Designing a minibinder against SecB

The target is SecB, a protein-export chaperone from Gammaproteobacteria. The site is a largely hydrophobic surface formed by helices, a strand and nearby loops, with several charged side chains.

Target sequence: MADEAPAANGQAVDPNAPQFAPQAVYVKDVSYEAPGGPRIAPDAANPTINLNLNTSVTDLGGDLKEVVLTVRVEAQAAEKTAWLIELQQAGAFGIRNVPAADAQRLLGIFCPTYLLPYARQVVSDLLSKGGFPPFLLPPVNFEALFNQAAERAQQQQQQPQAPATPVN

Starting binder, 64 residues: MSEEERERERRERLEAELEERLEEVDEEYVPYLRELFEFFLKYGMPEEEILEMYDIFMEEFRRR

Predicted structure:
């Protein structure tokens, strides 16, 4: 393995020092659907919100990993979709000289936590442009989600699952 | 001052900044954020980026 780490983030050069830093934040994909448009009638006042979150990691080469926080949020009123947003909020993160277990926690917990406020803004902007009342993604403890995913993988050890972190 | 002493002083400063900010966070999330950032400080980002991360995360979990 290469022991050289760039010292761009510090005052001293240490090629073996562990490094972790966000490099870029961007949206990879977004869709917004509102089949009936905003409803002015009052019977759309209390939609049911269904929120699903998923995190994936892809190796970008070198010391870069891409973390994608996929957000699917749907508002239903009277059992019909009022609006649906699907968003792939991504970031590129530099990781060098970090032990594998620590890297998995950074990528599975810290990175999606870092990305969530950006995703919140995208969802809020889309709903505002759609003429809907505001909805803001709630705060999320990604450690709890990370642990929950590990528990589900253990419960389904009948060989349907690929190992660990999804690629892509 | 040696490189090791400079890094130790930097880490101590950033840990103090963290503890000060954790006072504004919902108590439920304090252990989570402390562990996350102590873990994160281990991995050598520039100080200004770390302080920005503090602000982002503390606002996310701010006491209401």
């Amino acid at each position: 393995m290469a022991d050289e780490a760039p010292a761009a983030n510090g005052q001293a050069v240490d090629p073996n020092a562990p490094q972790f830093a966000p490099q870029a934040v961007y949206v990879k994909d977004v869709s917004y659907e509102a089949p009936g448009g905003p409803r002015i009638a009052p019977d759309a006042a209390n939609p049911t919100i269904n929120l699903n979150l998923n995190t994936s990691v892809t190796d970008l080469g070198g010391d870069l990993k891409e973390v994608v926080l996929t957000v699917r949020v749907e508002a239903q009123a009277a059992e019909k979709t009022a609006w649906l947003i699907e968003l792939q909020q991504a970031g590129a993160f530099g990781i060098r000289n970090v032990p594998a277990a620590d890297a998995q926690r950074l990528l599975g917990i810290f990175c999606p936590t870092y990305l969530l406020p950006y995703a919140r803004q995208v969802v809020s902007d889309l709903l505002s442009k759609g003429g809907f009342p505001p909805f803001l993604l709630p705060p999320v403890n990604f450690e709890a989600l990370f642990n929950q995913a590990a528990e589900r993988a253990q419960q389904q050890q009948q060989q349907p699952q690929a190992p660990a972190t999804p690629v892509n | 001052m040696s490189e090791e002493e400079r890094e130790r002083e930097r880490r101590e400063r950033l840990e103090a900044e963290l503890e000060e900010r954790l006072e504004e966070v919902d108590e439920e999330y304090v252990p989570y954020l402390r562990e996350l950032f102590e873990f994160f400080l281990k991995y050598g980002m520039p100080e200004e980026e770390i302080l920005e991360m503090y602000d982002i995360f503390m606002e996310e979990f701010r006491r209401r």

All structures and binding outcomes here are computed rather than measured. Each variant is compared with the template, the best design so far. Mutations are always in the binder.

1. Q: What do Glu3→Tyr and Glu60→Lys do together? A: They are predicted to weaken binding, and no reliable pose emerges. Glu3, in the first helix, has no steady contact, while Glu60, in the third, forms a salt bridge with SecB Arg120. Lysine may repel that arginine, but neither mutation is tested alone.

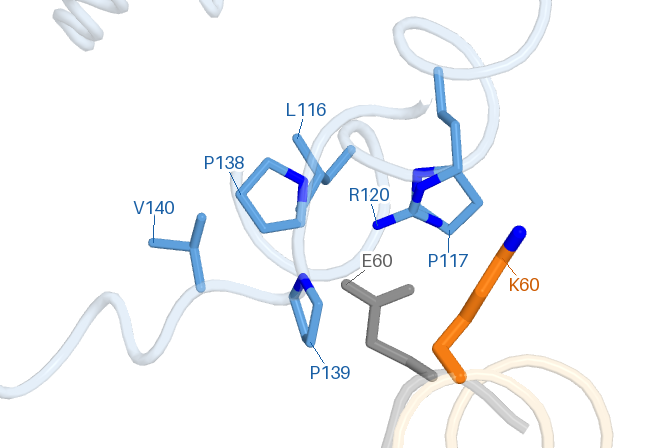
Glu60→Lys overlaid on the template's pose near SecB Arg120, with the old side chain gray, the new one orange and target residues blue. Dashes in these pictures mark polar contacts in a single prediction; the text follows the consensus of the predictions, so the two can differ.

2. Q: How does Phe61→Gln fare? A: Predicted affinity is lower. In the template, this third-helix ring rests on SecB Thr113 and Pro139. The variant cannot be placed with confidence, so the loss of nonpolar packing is only a plausible cause.

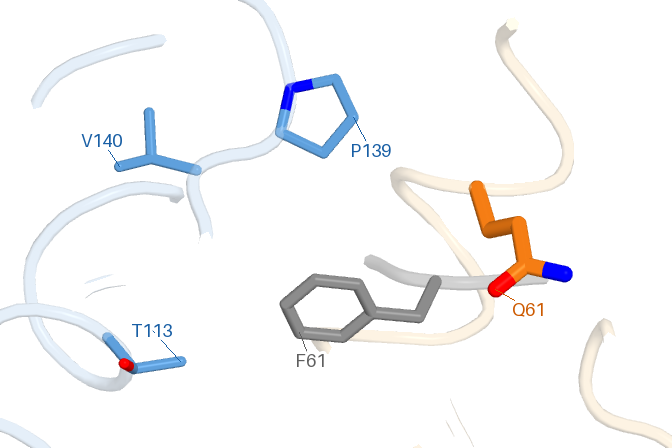
Phe61→Gln overlaid on the template's pose near SecB Thr113 and Pro139.

3. Q: What about Phe39→Leu with Phe40→Leu, in the second helix? A: The pair is predicted to strengthen binding greatly and becomes the template. Position 39 still meets SecB Asp102, Arg105 and Leu106, and position 40 still meets Phe20 and Phe110. Binder Tyr32 gains a hydrogen bond to the backbone of SecB Phe142. Smaller side chains may let the helix settle better, though neither leucine can take individual credit.

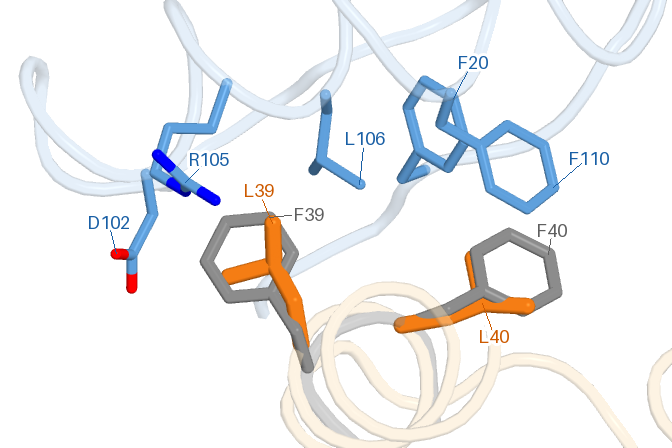
Phe39→Leu and Phe40→Leu beside SecB Phe20, Asp102, Arg105, Leu106 and Phe110.

4. Q: What follows from Leu40→Met? A: The calculation disfavors it. Methionine keeps leucine's partners, SecB Phe20 and Phe110, and binder Phe37 now reaches Phe110 too. These contacts do not explain the decline; perhaps branched leucine fits better than a flexible chain.

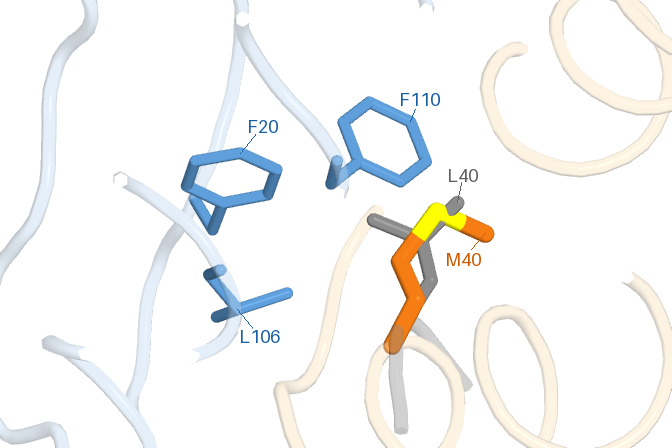
Leu40→Met beside SecB Phe20, Leu106 and Phe110.

5. Q: How do Lys42→Ala and Met45→Phe fare together? A: Predicted affinity is much lower. Alanine removes the second helix's salt bridge to SecB Asp102. In the following loop, phenylalanine retains methionine's contact with SecB Phe20 and adds Gln19. The lost charge pair, the bulkier ring or both could be responsible.

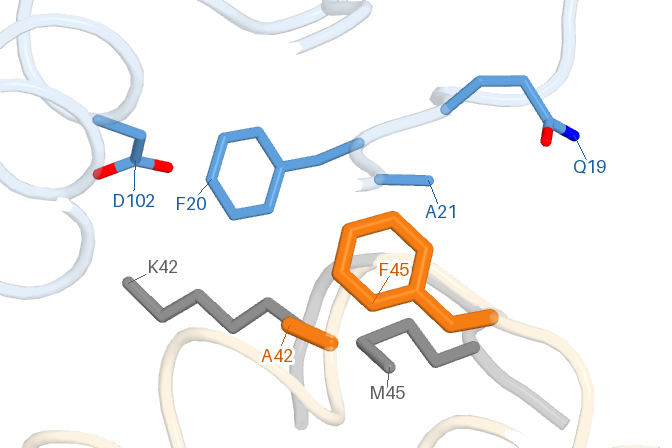
Lys42→Ala and Met45→Phe near SecB Gln19, Phe20 and Asp102.

6. Q: What does Tyr43→Ile do in the second helix? A: It is expected to reduce affinity. Tyrosine lies against SecB Pro18, Val98, Pro99, Asp102 and Leu106 and hydrogen-bonds to Asp102. Isoleucine, shorter and without a hydroxyl, reaches only Val98 and Asp102. Binder Leu40 also loses SecB Phe20, and binder Met53 loses SecB Tyr114, suggesting wider loosening.

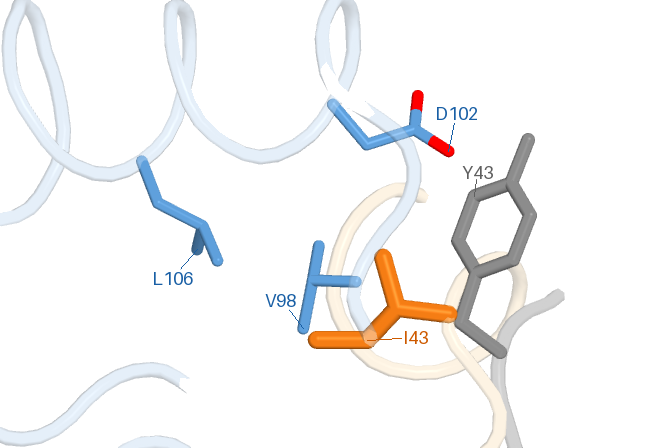
Tyr43→Ile near SecB Val98, Asp102 and Leu106, with the old binder overlaid on the new pose.

7. Q: What is the effect of Phe57→Val in the third helix? A: It is predicted to be neutral, so the template stays. Phenylalanine touches SecB Phe110, Thr113 and Tyr114, whereas valine keeps only Tyr114. Binder Phe37 moves against SecB Phe110, which may compensate.

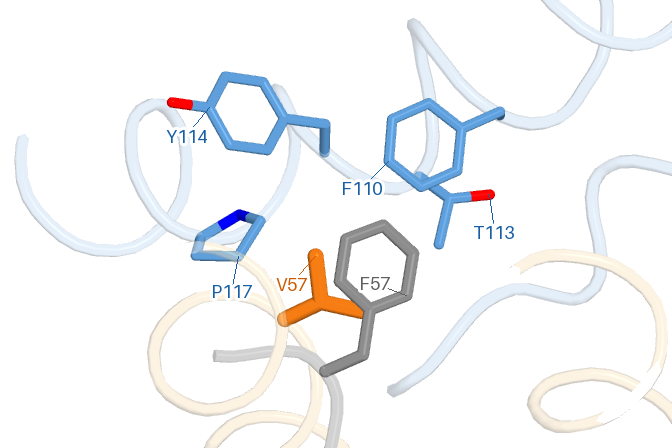
Phe57→Val near SecB Phe110, Thr113 and Tyr114.

8. Q: How does Tyr32→Met fare in the second helix? A: Predicted affinity is higher, and the mutation is carried forward. Methionine keeps the packing on SecB Ile109, Asn141 and Glu143, and trades hydrogen bonds to Thr113 and Phe142 for a backbone one to Glu143. Among other shifts, binder Tyr29 now meets SecB Asn141. A flexible nonpolar chain may seat this stretch more comfortably.

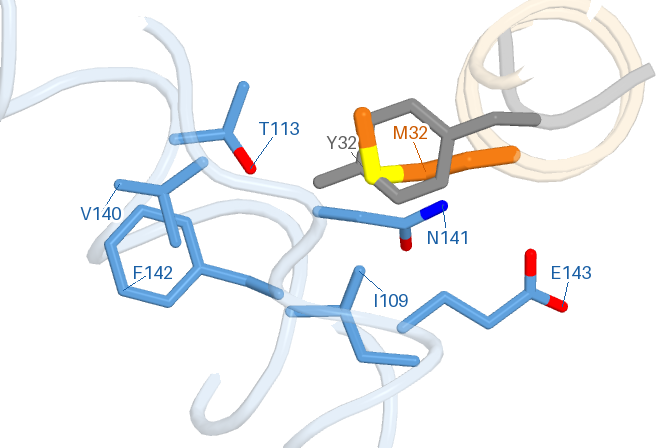
Tyr32→Met beside SecB Ile109, Thr113, Asn141, Phe142 and Glu143.

9. Q: What happens with Leu40→Glu? A: The mutation is predicted to be deleterious. Glutamate still touches SecB Phe110 but loses Phe20. These rings offer a carboxylate no charged partner, so taking it out of water is probably costly.

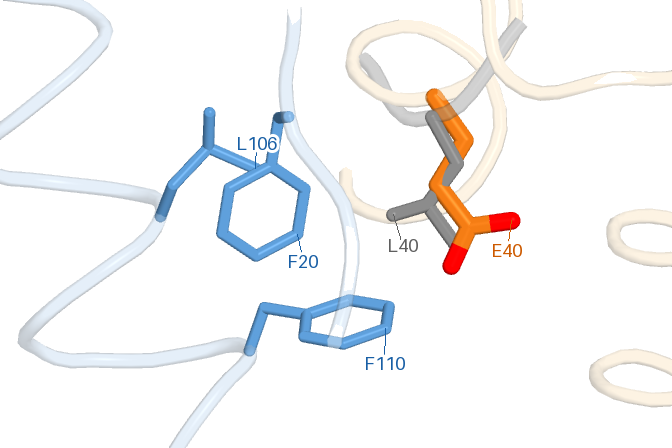
Leu40→Glu near SecB Phe20 and Phe110.

10. Q: And Glu60→Leu? A: It is expected to enhance affinity and joins the template. The salt bridge to SecB Arg120 gives way to packing against Leu116, Pro117 and Arg120 itself. Covering this nonpolar patch seems worth more than the charge pair, which must compete with water.

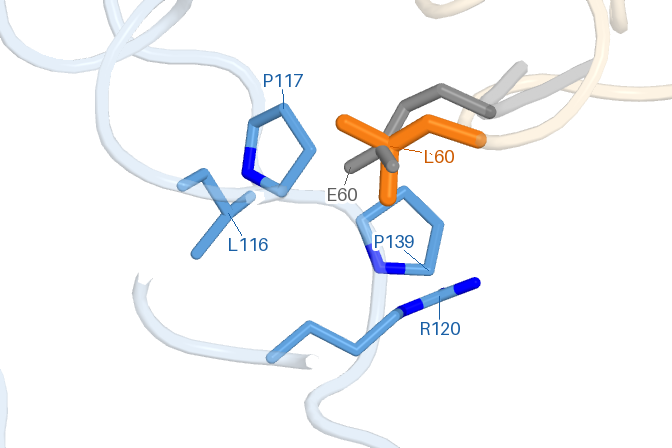
Glu60→Leu beside SecB Leu116, Pro117 and Arg120.

11. Q: What does Phe57→Arg do? A: It is predicted to weaken binding. Arginine keeps SecB Tyr114 and hydrogen-bonds to Tyr118, but leaves Phe110 and Thr113, while binder Ile56 loses SecB Pro117. Valine gives up Phe110 and Thr113 without penalty, so the likelier problem is a long, charged group in hydrophobic surroundings.

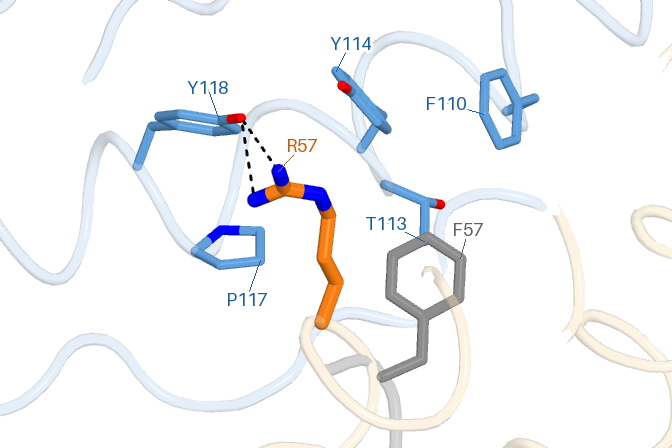
Phe57→Arg near SecB Phe110, Thr113, Tyr114 and Tyr118.

12. Q: How does Phe61→Tyr compare? A: Predicted affinity is essentially unchanged, and phenylalanine stays. Tyrosine preserves the packing on SecB Thr113 and Pro139, and adds contact with Val140 and a hydrogen bond to its backbone. Taken with the glutamine variant, this suggests that the ring matters more than polar bonding.

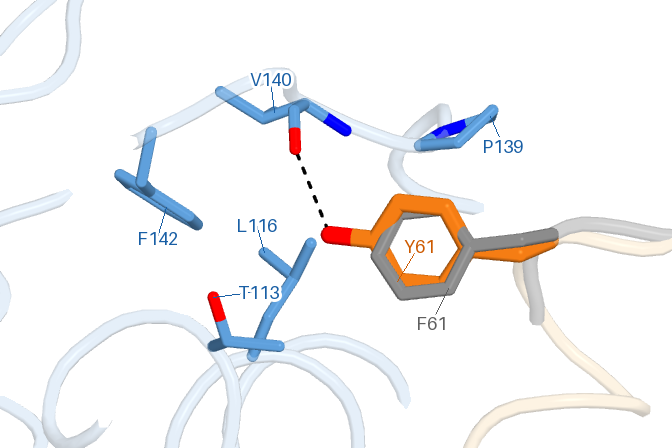
Phe61→Tyr beside SecB Thr113, Pro139 and Val140.

13. Q: What comes of Glu9→Ala with Leu36→Gly? A: The pair is predicted to be neutral and is not kept. Position 9, in the first helix, makes no steady contact either way. Leu36, in the second, sits against SecB Ile109 and Phe110, whereas glycine only grazes Phe110. New contacts elsewhere, including binder Leu60 with SecB Pro139, may offset that loss.

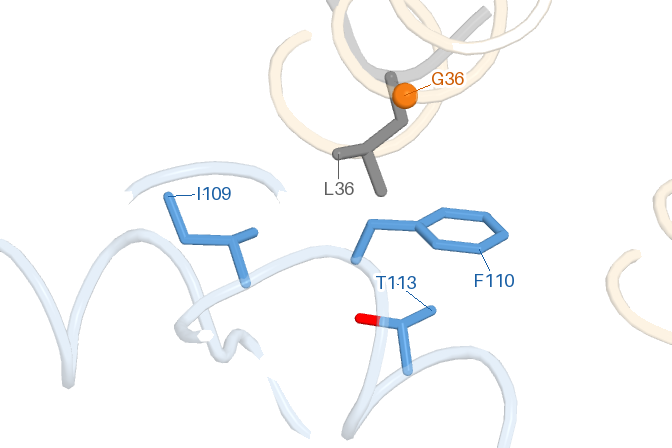
Leu36→Gly near SecB Ile109 and Phe110.

14. Q: What does Leu36→Gly do alone? A: Again predicted affinity hardly moves, so Glu9→Ala is apparently masking nothing, and leucine stays. Glycine loses the same packing. In both variants, binder Tyr43 and Phe57 gain SecB Gln19 and Pro117, respectively, while binder Met45 loses SecB Phe20. The interface seems able to adjust around the gap.

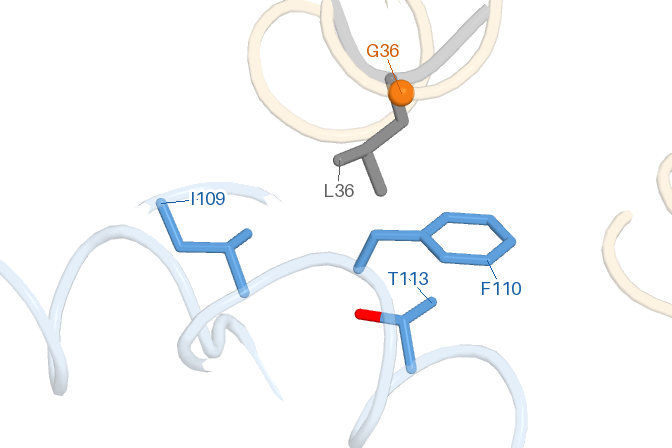
Leu36→Gly alone, near SecB Ile109, Phe110 and Thr113.

15. Q: What about Glu48→Asp in the third helix? A: The calculation shows no real preference, and the template stands. Both side chains are acidic, and neither steadily touches the target. Binder Glu35 stops packing against SecB Arg105, at no evident cost.

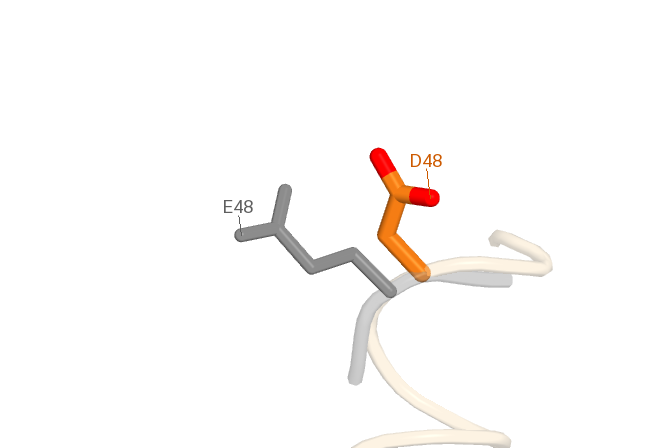
Glu48→Asp, with no target residue close enough to show.

16. Q: How does Arg63→Lys fare in the binder's tail? A: It is predicted to be neutral and is not adopted. The positive charge is conserved, and neither residue makes lasting contact with SecB.

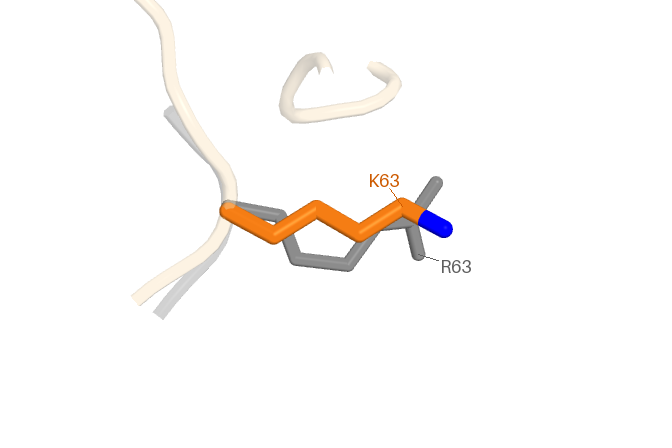
Arg63→Lys, with no target residue near enough to draw.

17. Q: What is the effect of Leu60→Gln? A: It is expected to reduce affinity sharply. Glutamine touches and hydrogen-bonds to SecB Arg120 but gives up Leu116 and Pro117. Binder Ile56 also loses SecB Pro117, and binder Met45 loses SecB Phe20. As with glutamate, a polar link to the arginine appears a poor substitute for hydrophobic packing.

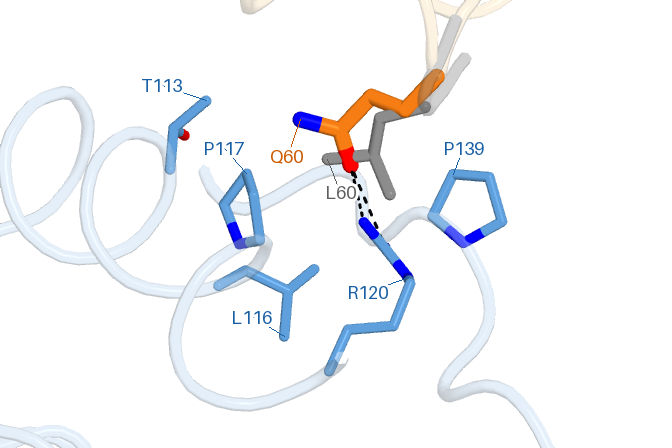
Leu60→Gln near SecB Leu116, Pro117 and Arg120.

18. Q: What does Leu39→Tyr do? A: The calculation strongly disfavors it. Leucine lies against SecB Asp102 and Leu106, but the variant adopts a different pose, with tyrosine on Pro22 and Tyr114. The starting phenylalanine sits at the original spot, so a ring can fit there; the added hydroxyl, or the mutations made since, may make it awkward.

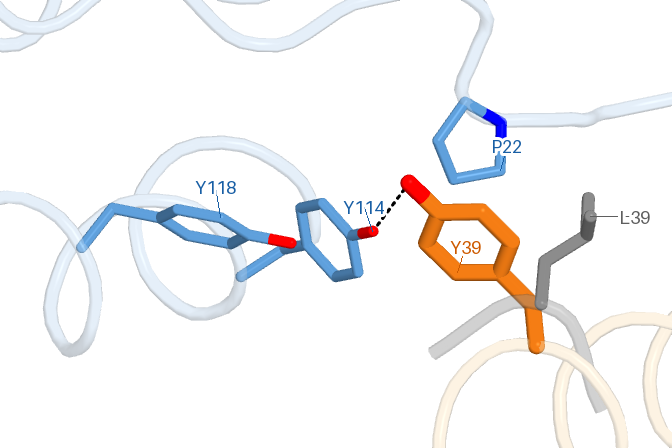
Leu39→Tyr near SecB Pro22 and Tyr114, with the old binder overlaid on the new pose.

The best design carries Tyr32→Met, Phe39→Leu, Phe40→Leu and Glu60→Leu. Its predicted affinity is far higher than that of the starting binder, and its interface is modelled with confidence.

Final sequence: MSEEERERERRERLEAELEERLEEVDEEYVPMLRELFELLLKYGMPEEEILEMYDIFMELFRRR

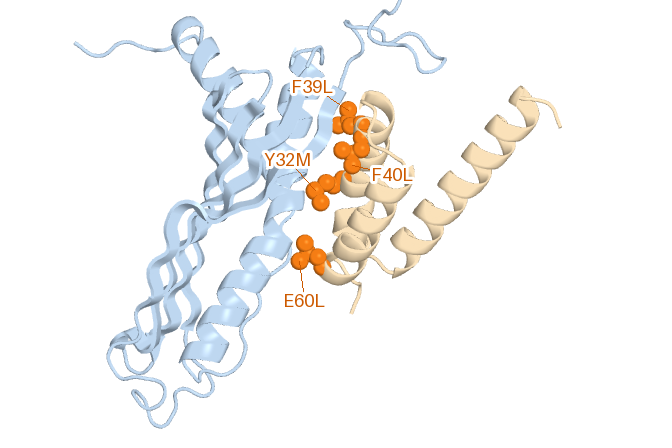
The final complex, with SecB pale blue, the binder pale orange and side chains that differ from the start as orange spheres.

What does SecB want from a binder? The predictions favor a mostly nonpolar face across the second and third helices. On the second, they favor Met32 against SecB Ile109 and Asn141, Leu39 against SecB Leu106, and Leu40 against SecB Phe20 and Phe110. Binder Tyr43 supplies both reach and a hydrogen bond to SecB Asp102. Binder Lys42, which pairs with that aspartate, and Met45, on the target's strand, are best retained, though they are only tested together.

On the third helix, the predictions favor leucine at 60, covering SecB Leu116 and Pro117, and an aromatic ring at 61, against SecB Thr113 and Pro139. Position 57 accepts either phenylalanine or valine, position 36 tolerates even glycine, and conservative swaps at 48 and 63 matter little.

The calculations argue against glutamate or methionine at 40, isoleucine at 43, arginine at 57, polar side chains at 60, glutamine at 61 and tyrosine at 39. At this site, they do not reward a side-chain hydrogen bond gained at the expense of hydrophobic packing.